Mutating a minibinder against a gammaproteobacterial HIT domain protein

The starting design is a 72-residue minibinder that sets four strands and a loop against a HIT domain-containing protein from Gammaproteobacteria. All structures and binding effects described here are computed, not measured.

Target sequence: MTTFALDPKLEADTFTIAESECNLLLLMNDVRYPWCILVPKRANTQEIYQLPRAEQIQLLTESSLLAETLMDEFILDKMNIGALGNVVSQLHIHHVGRTTTDDAWPNPVWGHSAAKAYSVKQKTETTRQIAHPHLTELFNFR

Starting binder: LLSGLKLLERERIRFKDEDGDDVVIIIDTYAIPGGVLLVKTTIKRRKKPDDDDDDGNKYEYTTKTYYKIVLV

Computed backbone of the complex, before any changes:
């Protein structure tokens, strides 16, 4: 039996703010962007196609709801969504909220500049804003 | 709250106000038993960053919510 464990680098760089039946919801520790990550809670999984079909559909469902919630709550211009697994191979799906005035616009946030960590107060307020009723129907927030 | 009602329609209206703040108006229409509609209007505003922002790029947000009953 193989037990799921969050990758140490993901754990170090993020806060685990919620979880659903199938996925963890992480907040990236970079206050410059509303940046969430979905991580399927399945051991030895690097790619979406390795998930059972039902879990693939659930992942897309949760990803779509998360993206919609972030767009509305943070009044964003665009979502950047991607699975970038060259450093951390564990399957994780980034959801980066973008505005036309943010630091990296129009470039991807990866490799642009150093992250700015949340304060405790900022993390609490951002998490509360993410914990919209539509998400709390599927996710248990910590 | 409204979690037990069927959402029939959601409309979004996005604009900048005269102060340069970004605004979204979200209009949700719910079915209520008896042929009645509940219309929830949510106005979210993202205020321009403070001039003394310390590189956090943390916006300030406000929300106002209004409800209206429509007989059909």
């Amino acid at each position: 039996m193989t037990t799921f464990a969050l990758d140490p680098k993901l754990e170090a760089d993020t806060f685990t703010i919620a979880e659903s039946e199938c996925n963890l919801l992480l907040l990236m520790n970079d206050v410059r962007y509303p940046w969430c990550i979905l991580v399927p809670k399945r051991a030895n999984t690097q790619e979406i196609y390795q998930l059972p079909r039902a879990e693939q559909i659930q992942l897309l469902t949760e990803s779509s709801l998360l993206a919609e919630t972030l767009m509305d709550e943070f009044i964003l211009d665009k979502m950047n969504i991607g699975a970038l697994g060259n450093v951390v191979s564990q399957l994780h799906i980034h959801h980066v909220g973008r505005t036309t005035t943010d630091d990296a616009w129009p470039n991807p946030v990866w490799g642009h500049s150093a992250a700015k960590a949340y304060s405790v107060k900022q993390k609490t307020e951002t998490t509360r804003q993410i914990a919209h009723p539509h998400l709390t129907e599927l996710f248990n927030f910590r | 709250l409204l979690s037990g009602l069927k959402l029939l329609e959601r409309e979004r209206i996005r604009f900048k106000d005269e102060d340069g703040d970004d605004v979204v108006i979200i209009i949700d229409t719910y079915a209520i038993p008896g042929g009645v509609l509940l219309v929830k209007t949510t106005i979210k505003r993202r205020k321009k960053p403070d001039d003394d922002d310390d590189d956090g790029n943390k916006y300030e947000y406000t929300t106002k919510t209004y409800y209206k009953i429509v007989l059909v």

On the binder's first strand, Arg10 and Arg12 form salt bridges with the target's helical Glu68 and Asp72, and Arg14 pairs with its Asp77. Binder Val24, Lys44 and Arg46 surround target Ile75, while Ile26 rests on target Asp72. On the fourth strand, Tyr59 hydrogen-bonds to target Thr101 and Tyr61 to the backbone of target Phe74. Every mutation below is in the binder, and each design is compared with its parent, the best design up to that point.

1. Arginine 12 to asparagine, with aspartate 55 to asparagine, is predicted to be very detrimental to binding. Arg12 lies against target Glu68 and Asp72 and pairs with their charges, while loop residue Asp55 touches target Lys116. No reliable pose emerges for this design. Both mutations remove a charge that complements the target, so either could be responsible.

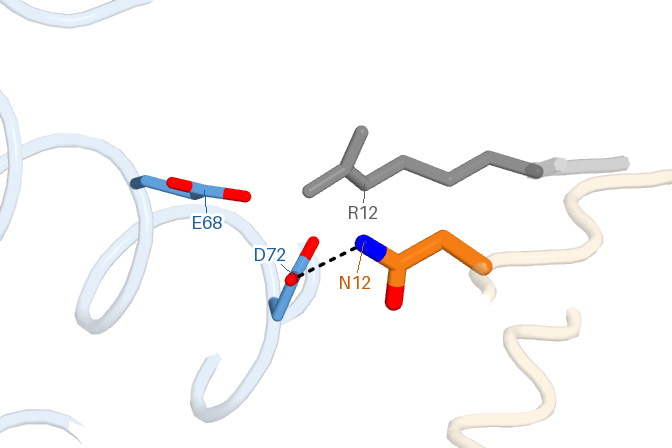
Arginine 12 to asparagine beside target Glu68 and Asp72, with the old side chain gray, the new one orange and target residues blue. Throughout, dashed lines are the polar contacts of just the one model drawn; a bond that most other predictions lack is treated as absent in the text.

2. With leucine 71 to proline in place, the target is predicted to be engaged about as well as by the parent. Neither residue makes a lasting target contact from this end of the fourth strand. Binder Arg10 loses its salt bridge to target Asp72 at no evident cost. The parent stays.

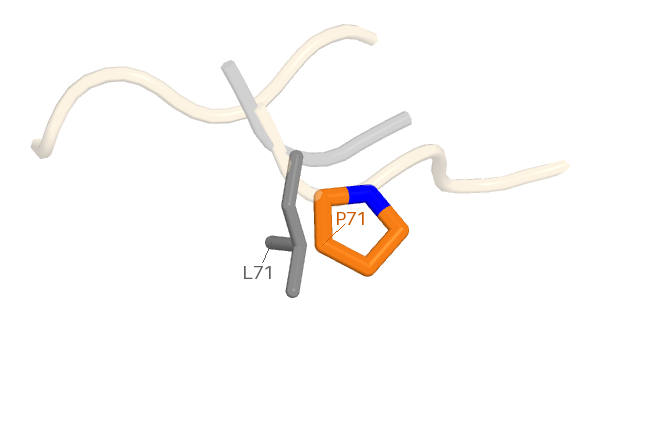
Leucine 71 to proline, with no target residue near enough to draw.

3. When arginine 12 to tyrosine and arginine 46 to alanine are modeled, the complex is greatly destabilized. Its geometry is too uncertain to read. Tyrosine cannot replace Arg12's salt bridges, and alanine cannot hydrogen-bond to the backbone of target Phe74 and Ile75 as Arg46 does from the third strand. Both losses may matter.

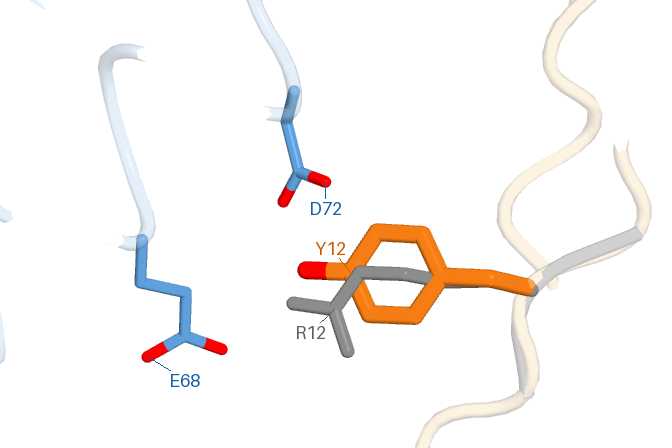
Arginine 12 to tyrosine, overlaid on the parent's pose, with target Glu68 and Asp72.

4. Arginine 10 to methionine, with aspartate 22 to leucine, strongly disfavors predicted binding. The design finds no convincing placement. Methionine keeps much of arginine's length but offers no charge to target Glu68 and Asp72. Asp22, on the second strand, only grazes target Ile75, so the lost arginine is the likelier cause, though it is not tested alone.

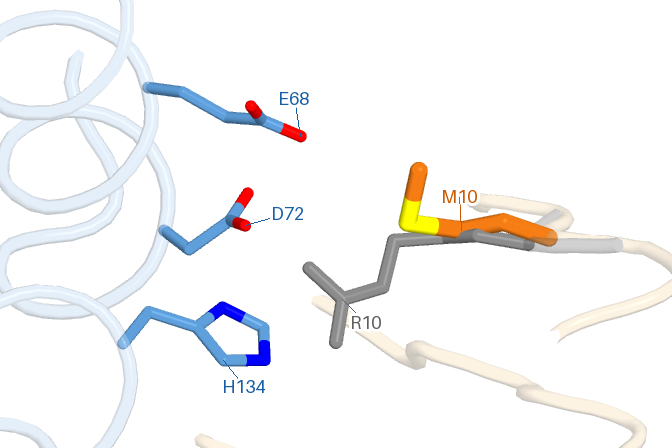
Arginine 10 to methionine, overlaid on the parent's pose, with target Glu68, Asp72 and His134.

5. Arginine 46 to methionine and lysine 58 to glutamine give a binder predicted to be looser than the parent. Methionine might still lie against target Ile75 and Thr99, but its side chain cannot donate Arg46's hydrogen bonds. The loop's Lys58 hydrogen-bonds to target Thr126 in the parent. Without a dependable pose, the new contacts are unknown.

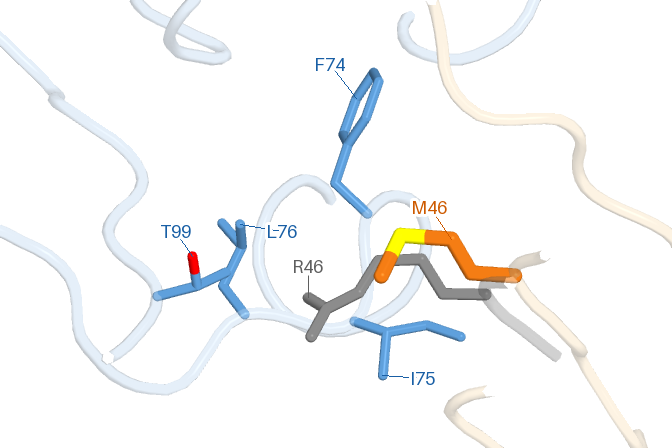
Arginine 46 to methionine near target Phe74, Ile75, Leu76 and Thr99.

6. Arginine 10 to tyrosine, with tyrosine 61 to histidine, is predicted to harm binding severely. The first removes a charge facing the target's acidic helix. The second shortens a side chain that lies on target Phe74 and Gln129 and reaches the Phe74 backbone. The model settles on no clear arrangement, and the effects cannot be separated.

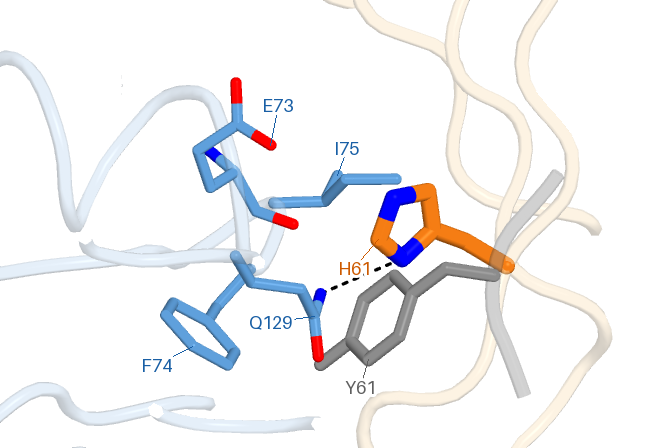
Tyrosine 61 to histidine near target Glu73, Phe74, Ile75 and Gln129.

7. With arginine 10 to glutamine and arginine 45 to tyrosine, modeled engagement is far worse than the parent's. The pose is again unreliable. Glutamine is polar but cannot form salt bridges with target Glu68 and Asp72, which suggests that polarity alone is insufficient. Arg45 merely brushes target Ile75, although its replacement may also contribute.

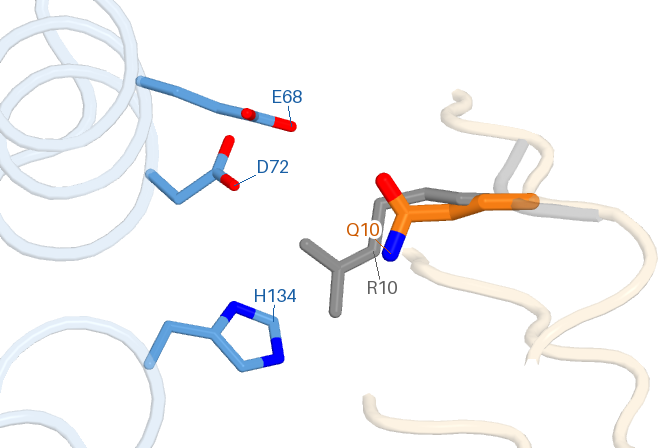
Arginine 10 to glutamine, overlaid on the parent's pose, with target Glu68, Asp72 and His134.

8. When arginine 45 to lysine and tyrosine 59 to phenylalanine are modeled, the complex is essentially unaffected. Lysine keeps the charge and the glancing contact with target Ile75. Phenylalanine lacks the hydroxyl that bonds to target Thr101 and makes no stable contact, so that bond appears dispensable here. Neither mutation is kept.

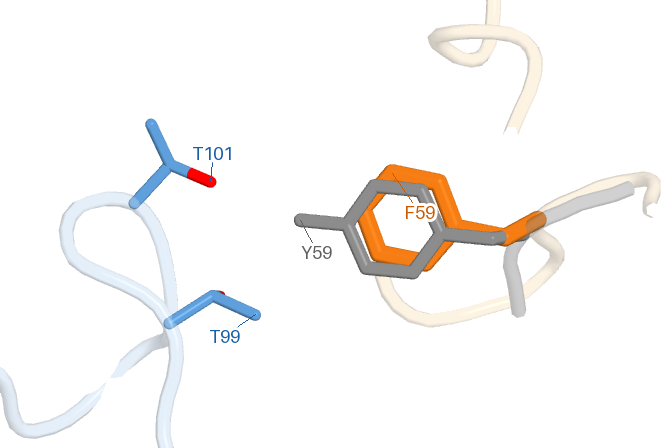
Tyrosine 59 to phenylalanine beside target Thr99 and Thr101.

9. Tyrosine 66 to threonine has a neutral influence on predicted binding. This fourth-strand position stays off the interface with either side chain. Binder Tyr59 gains a hydrogen bond to target Thr99 without apparent benefit, and the parent stands.

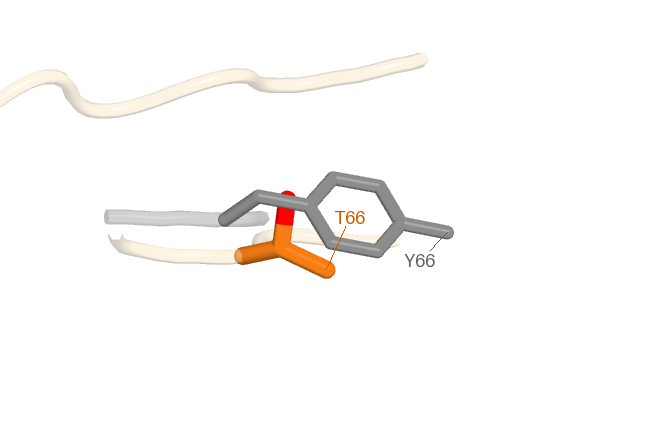
Tyrosine 66 to threonine, with no target residue close enough to show.

10. Arginine 10 to asparagine and tyrosine 61 to phenylalanine yield a looser predicted binder than the parent. Asparagine is short and neutral opposite target Glu68 and Asp72. Phenylalanine retains a ring for target Phe74 but loses the hydroxyl that can bond to its backbone. No trustworthy pose shows which loss matters more.

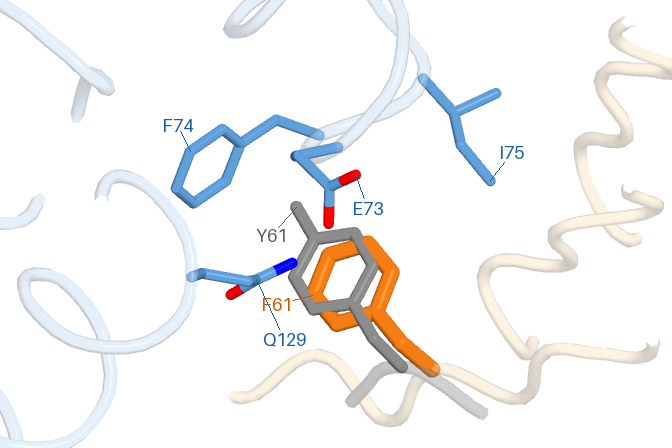
Tyrosine 61 to phenylalanine near target Glu73, Phe74, Ile75 and Gln129.

11. Applied to this binder, isoleucine 26 to leucine is predicted to be beneficial. Both residues rest on target Asp72 from the second strand, but the binder shifts. Its Ser3 and the backbone of Gly4 now hydrogen-bond to target Glu137, and its Tyr30 to target His134. Binder Arg10 releases target Glu68, and Lys44 leaves target Glu73. Moving the side chain's branch one carbon outward may let the sheet settle differently. This design becomes the parent.

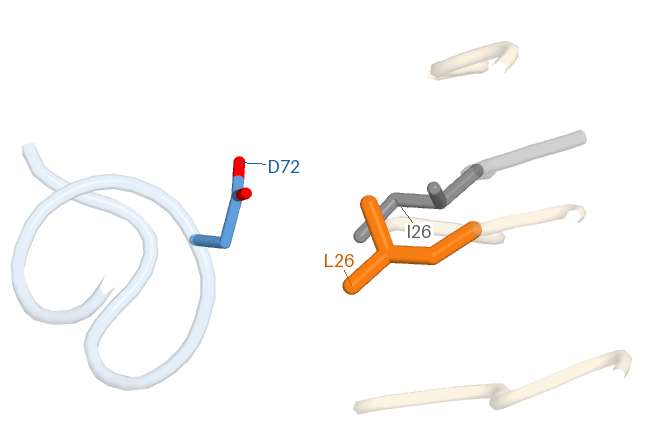
Isoleucine 26 to leucine against target Asp72.

12. With leucine 26 to phenylalanine and glycine 56 to isoleucine, the target is predicted to be engaged far worse. Phe26 still touches target Asp72, but Ile56 loses the glycine's light contact with target Val31, Arg32 and Lys116. The binder's hydrogen bonds to target Glu137 also disappear. The ring may be too bulky, or the loop may need glycine's flexibility.

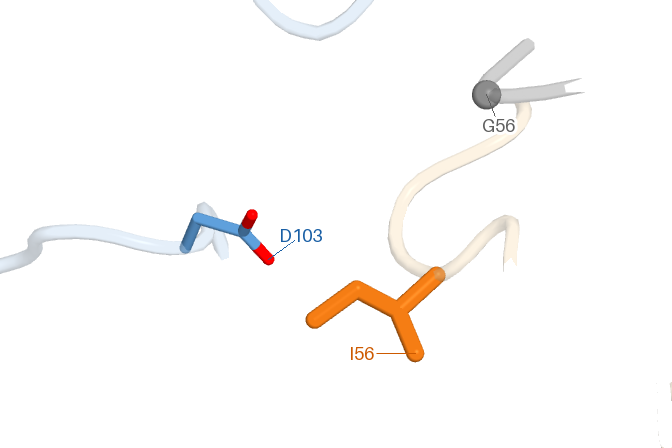
Glycine 56 to isoleucine near target Asp103, with the parent overlaid on the new pose.

13. When leucine 26 to isoleucine and arginine 45 to leucine are modeled, the complex is destabilized. In this parent, Arg45 has a real role, lying on target Ile75 and hydrogen-bonding to its backbone, whereas leucine hardly reaches it. Ile26 still meets target Asp72, but the pose shifts, restoring binder Arg10's bridge to target Glu68 and losing the bonds to target Glu137. This looks like a partial reversal of design 11, perhaps compounded by the missing arginine.

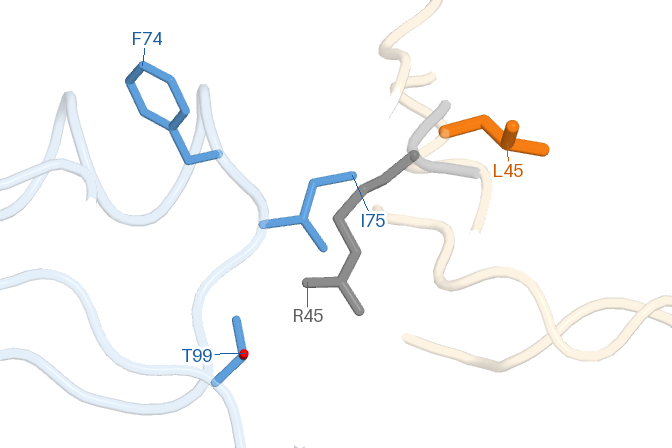
Arginine 45 to leucine beside target Phe74, Ile75 and Thr99.

14. Valine 36 to arginine disfavors binding in the model. Neither side chain holds a target contact from this third-strand position. Even so, the bonds to target Glu137 and His134 vanish, and binder Lys44 returns to target Glu73. The effect is presumably indirect, perhaps through the packing of the binder's own sheet.

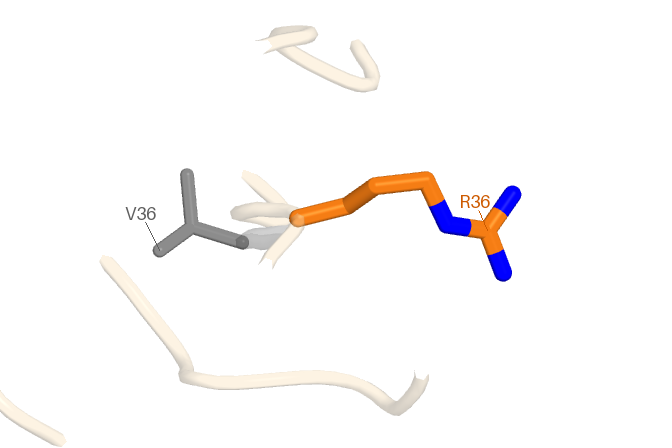
Valine 36 to arginine, with the parent overlaid on the new pose and no target residue within drawing range.

15. Glycine 4 to tyrosine and arginine 10 to methionine produce a binder predicted to be much looser than the parent. Tyr4 loses the backbone hydrogen bond to target Glu137, and Met10 exchanges a salt bridge with target Asp72 for simple packing on Glu68. The binder moves, and its Tyr30 lets go of target His134. Nonpolar contact seems a poor substitute for charge here, though the bulk at position 4 could also be responsible.

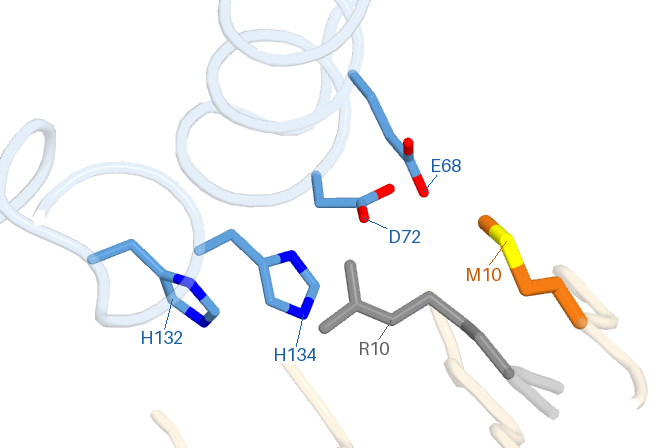
Arginine 10 to methionine among target Glu68, Asp72, His132 and His134.

16. Valine 24 to alanine, with asparagine 57 to alanine, is predicted to benefit binding. Ala24 still packs against target Ile75. In the loop, Asn57's packing on target Val31 gives way to light contact with Val31 and Gln122. Binder Arg10 gains a hydrogen bond to target His132, and the backbone of binder Asp55 gains one to target Gln122. Smaller side chains may allow a closer fit, but neither can be credited alone. Both carry forward.

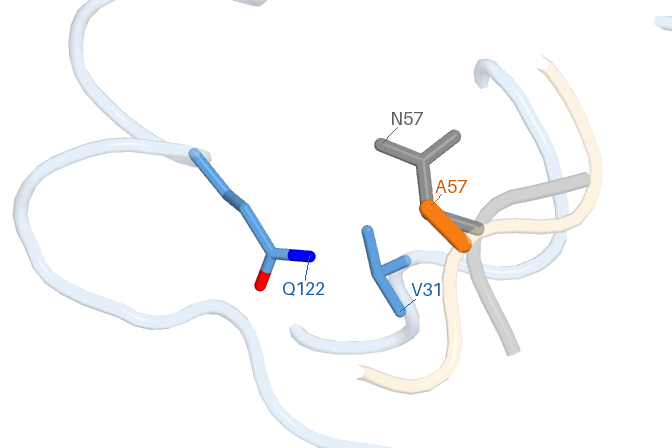
Asparagine 57 to alanine near target Val31 and Gln122.

17. With aspartate 52 to glutamate and lysine 58 to proline, the target is predicted to be engaged better than by the parent. Loop position 52 stays clear of the target. Pro58 gives up the lysine's salt bridge with target Asp103 and packs against target Arg32. Binder Ala57 settles onto target Gln122 as Asp55 loses its hydrogen bonds there. Proline may stiffen the loop in a useful shape, though its effect is not isolated. This pair joins the parent.

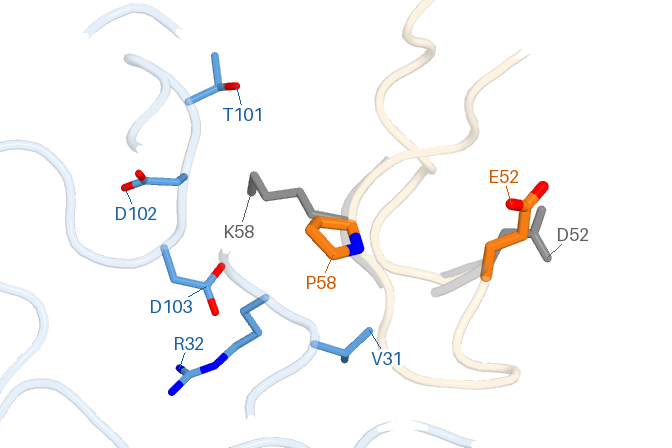
Lysine 58 to proline and aspartate 52 to glutamate, with target Val31, Arg32, Thr101, Asp102 and Asp103.

18. When leucine 2 to valine and leucine 37 to valine are modeled, the stability of the complex is about unchanged. Val2, near the binder's N terminus, picks up packing on target Pro133, while third-strand position 37 remains off the interface. The added peripheral contact brings no evident gain, and neither mutation is retained.

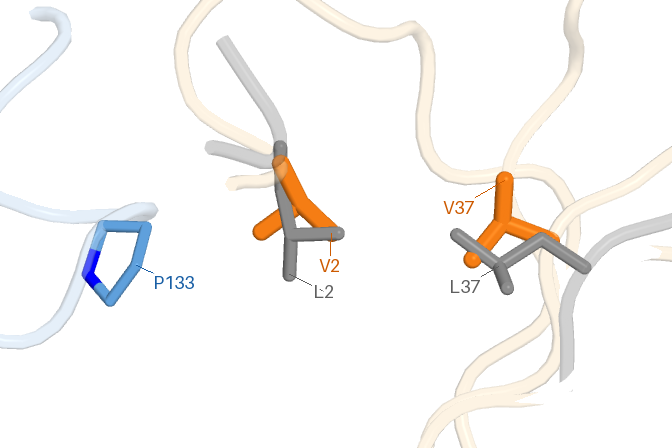
Leucine 2 to valine and leucine 37 to valine, with target Pro133.

19. Alanine 24 to leucine, with threonine 62 to glutamate, is neutral for predicted binding. Leu24 reaches target Asp72 as well as Ile75, while fourth-strand position 62 makes no lasting contact. Binder Arg45 stops packing on target Ile75 and bonds to the backbone of target Phe74, which binder Tyr61 releases. These changes may offset each other, and position 24 evidently need not be small. The parent stays.

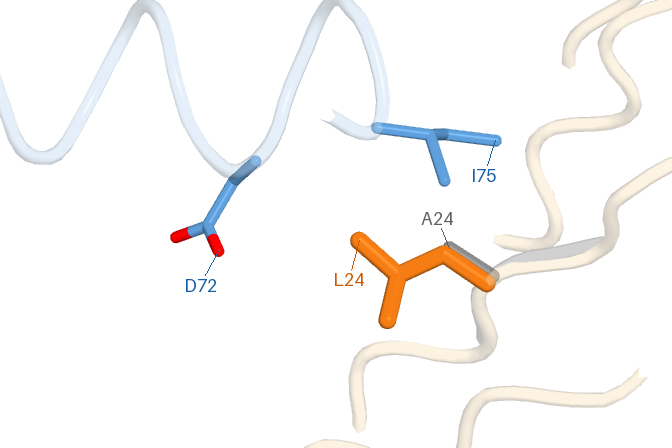
Alanine 24 to leucine beside target Asp72 and Ile75.

The best overall is design 17, predicted to bind far better than the start and with a confidently modeled interface. It carries alanine 24, leucine 26, glutamate 52, alanine 57 and proline 58.

Final binder: LLSGLKLLERERIRFKDEDGDDVAILIDTYAIPGGVLLVKTTIKRRKKPDDEDDDGAPYEYTTKTYYKIVLV

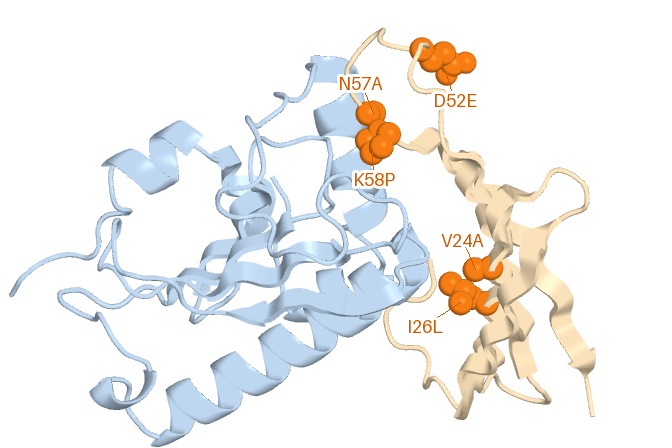
The final complex, with the target pale blue, the binder pale orange and side chains that differ from the start as orange spheres.

The predictions favor a binder that meets target Glu68, Asp72 and Asp77 with arginines at positions 10, 12 and 14. Every design replacing Arg10 or Arg12 fares worse, although each also carries a second mutation, and Arg14 is untested. Around target Ile75, they favor aliphatic packing from positions 24 and 43, plus a long hydrogen-bond donor that reaches the backbone, supplied by Arg46 at the start and Arg45 in the final pose. Leucine at 26, against target Asp72, is the only improvement traced to a single mutation.

Toward the edges, the favored binder places Tyr30 at target His134, Tyr61 on target Phe74 and Gln129, and compact Ala57 and Pro58 against target Gln122 and Arg32. Tyr59 bonds to target Thr99 and Thr101, though its hydroxyl appears optional in the starting pose. The predictions argue against neutralizing the interface arginines or putting arginine at 36 and, less conclusively, against aromatic bulk at 26 or large replacements for Gly4 and Gly56.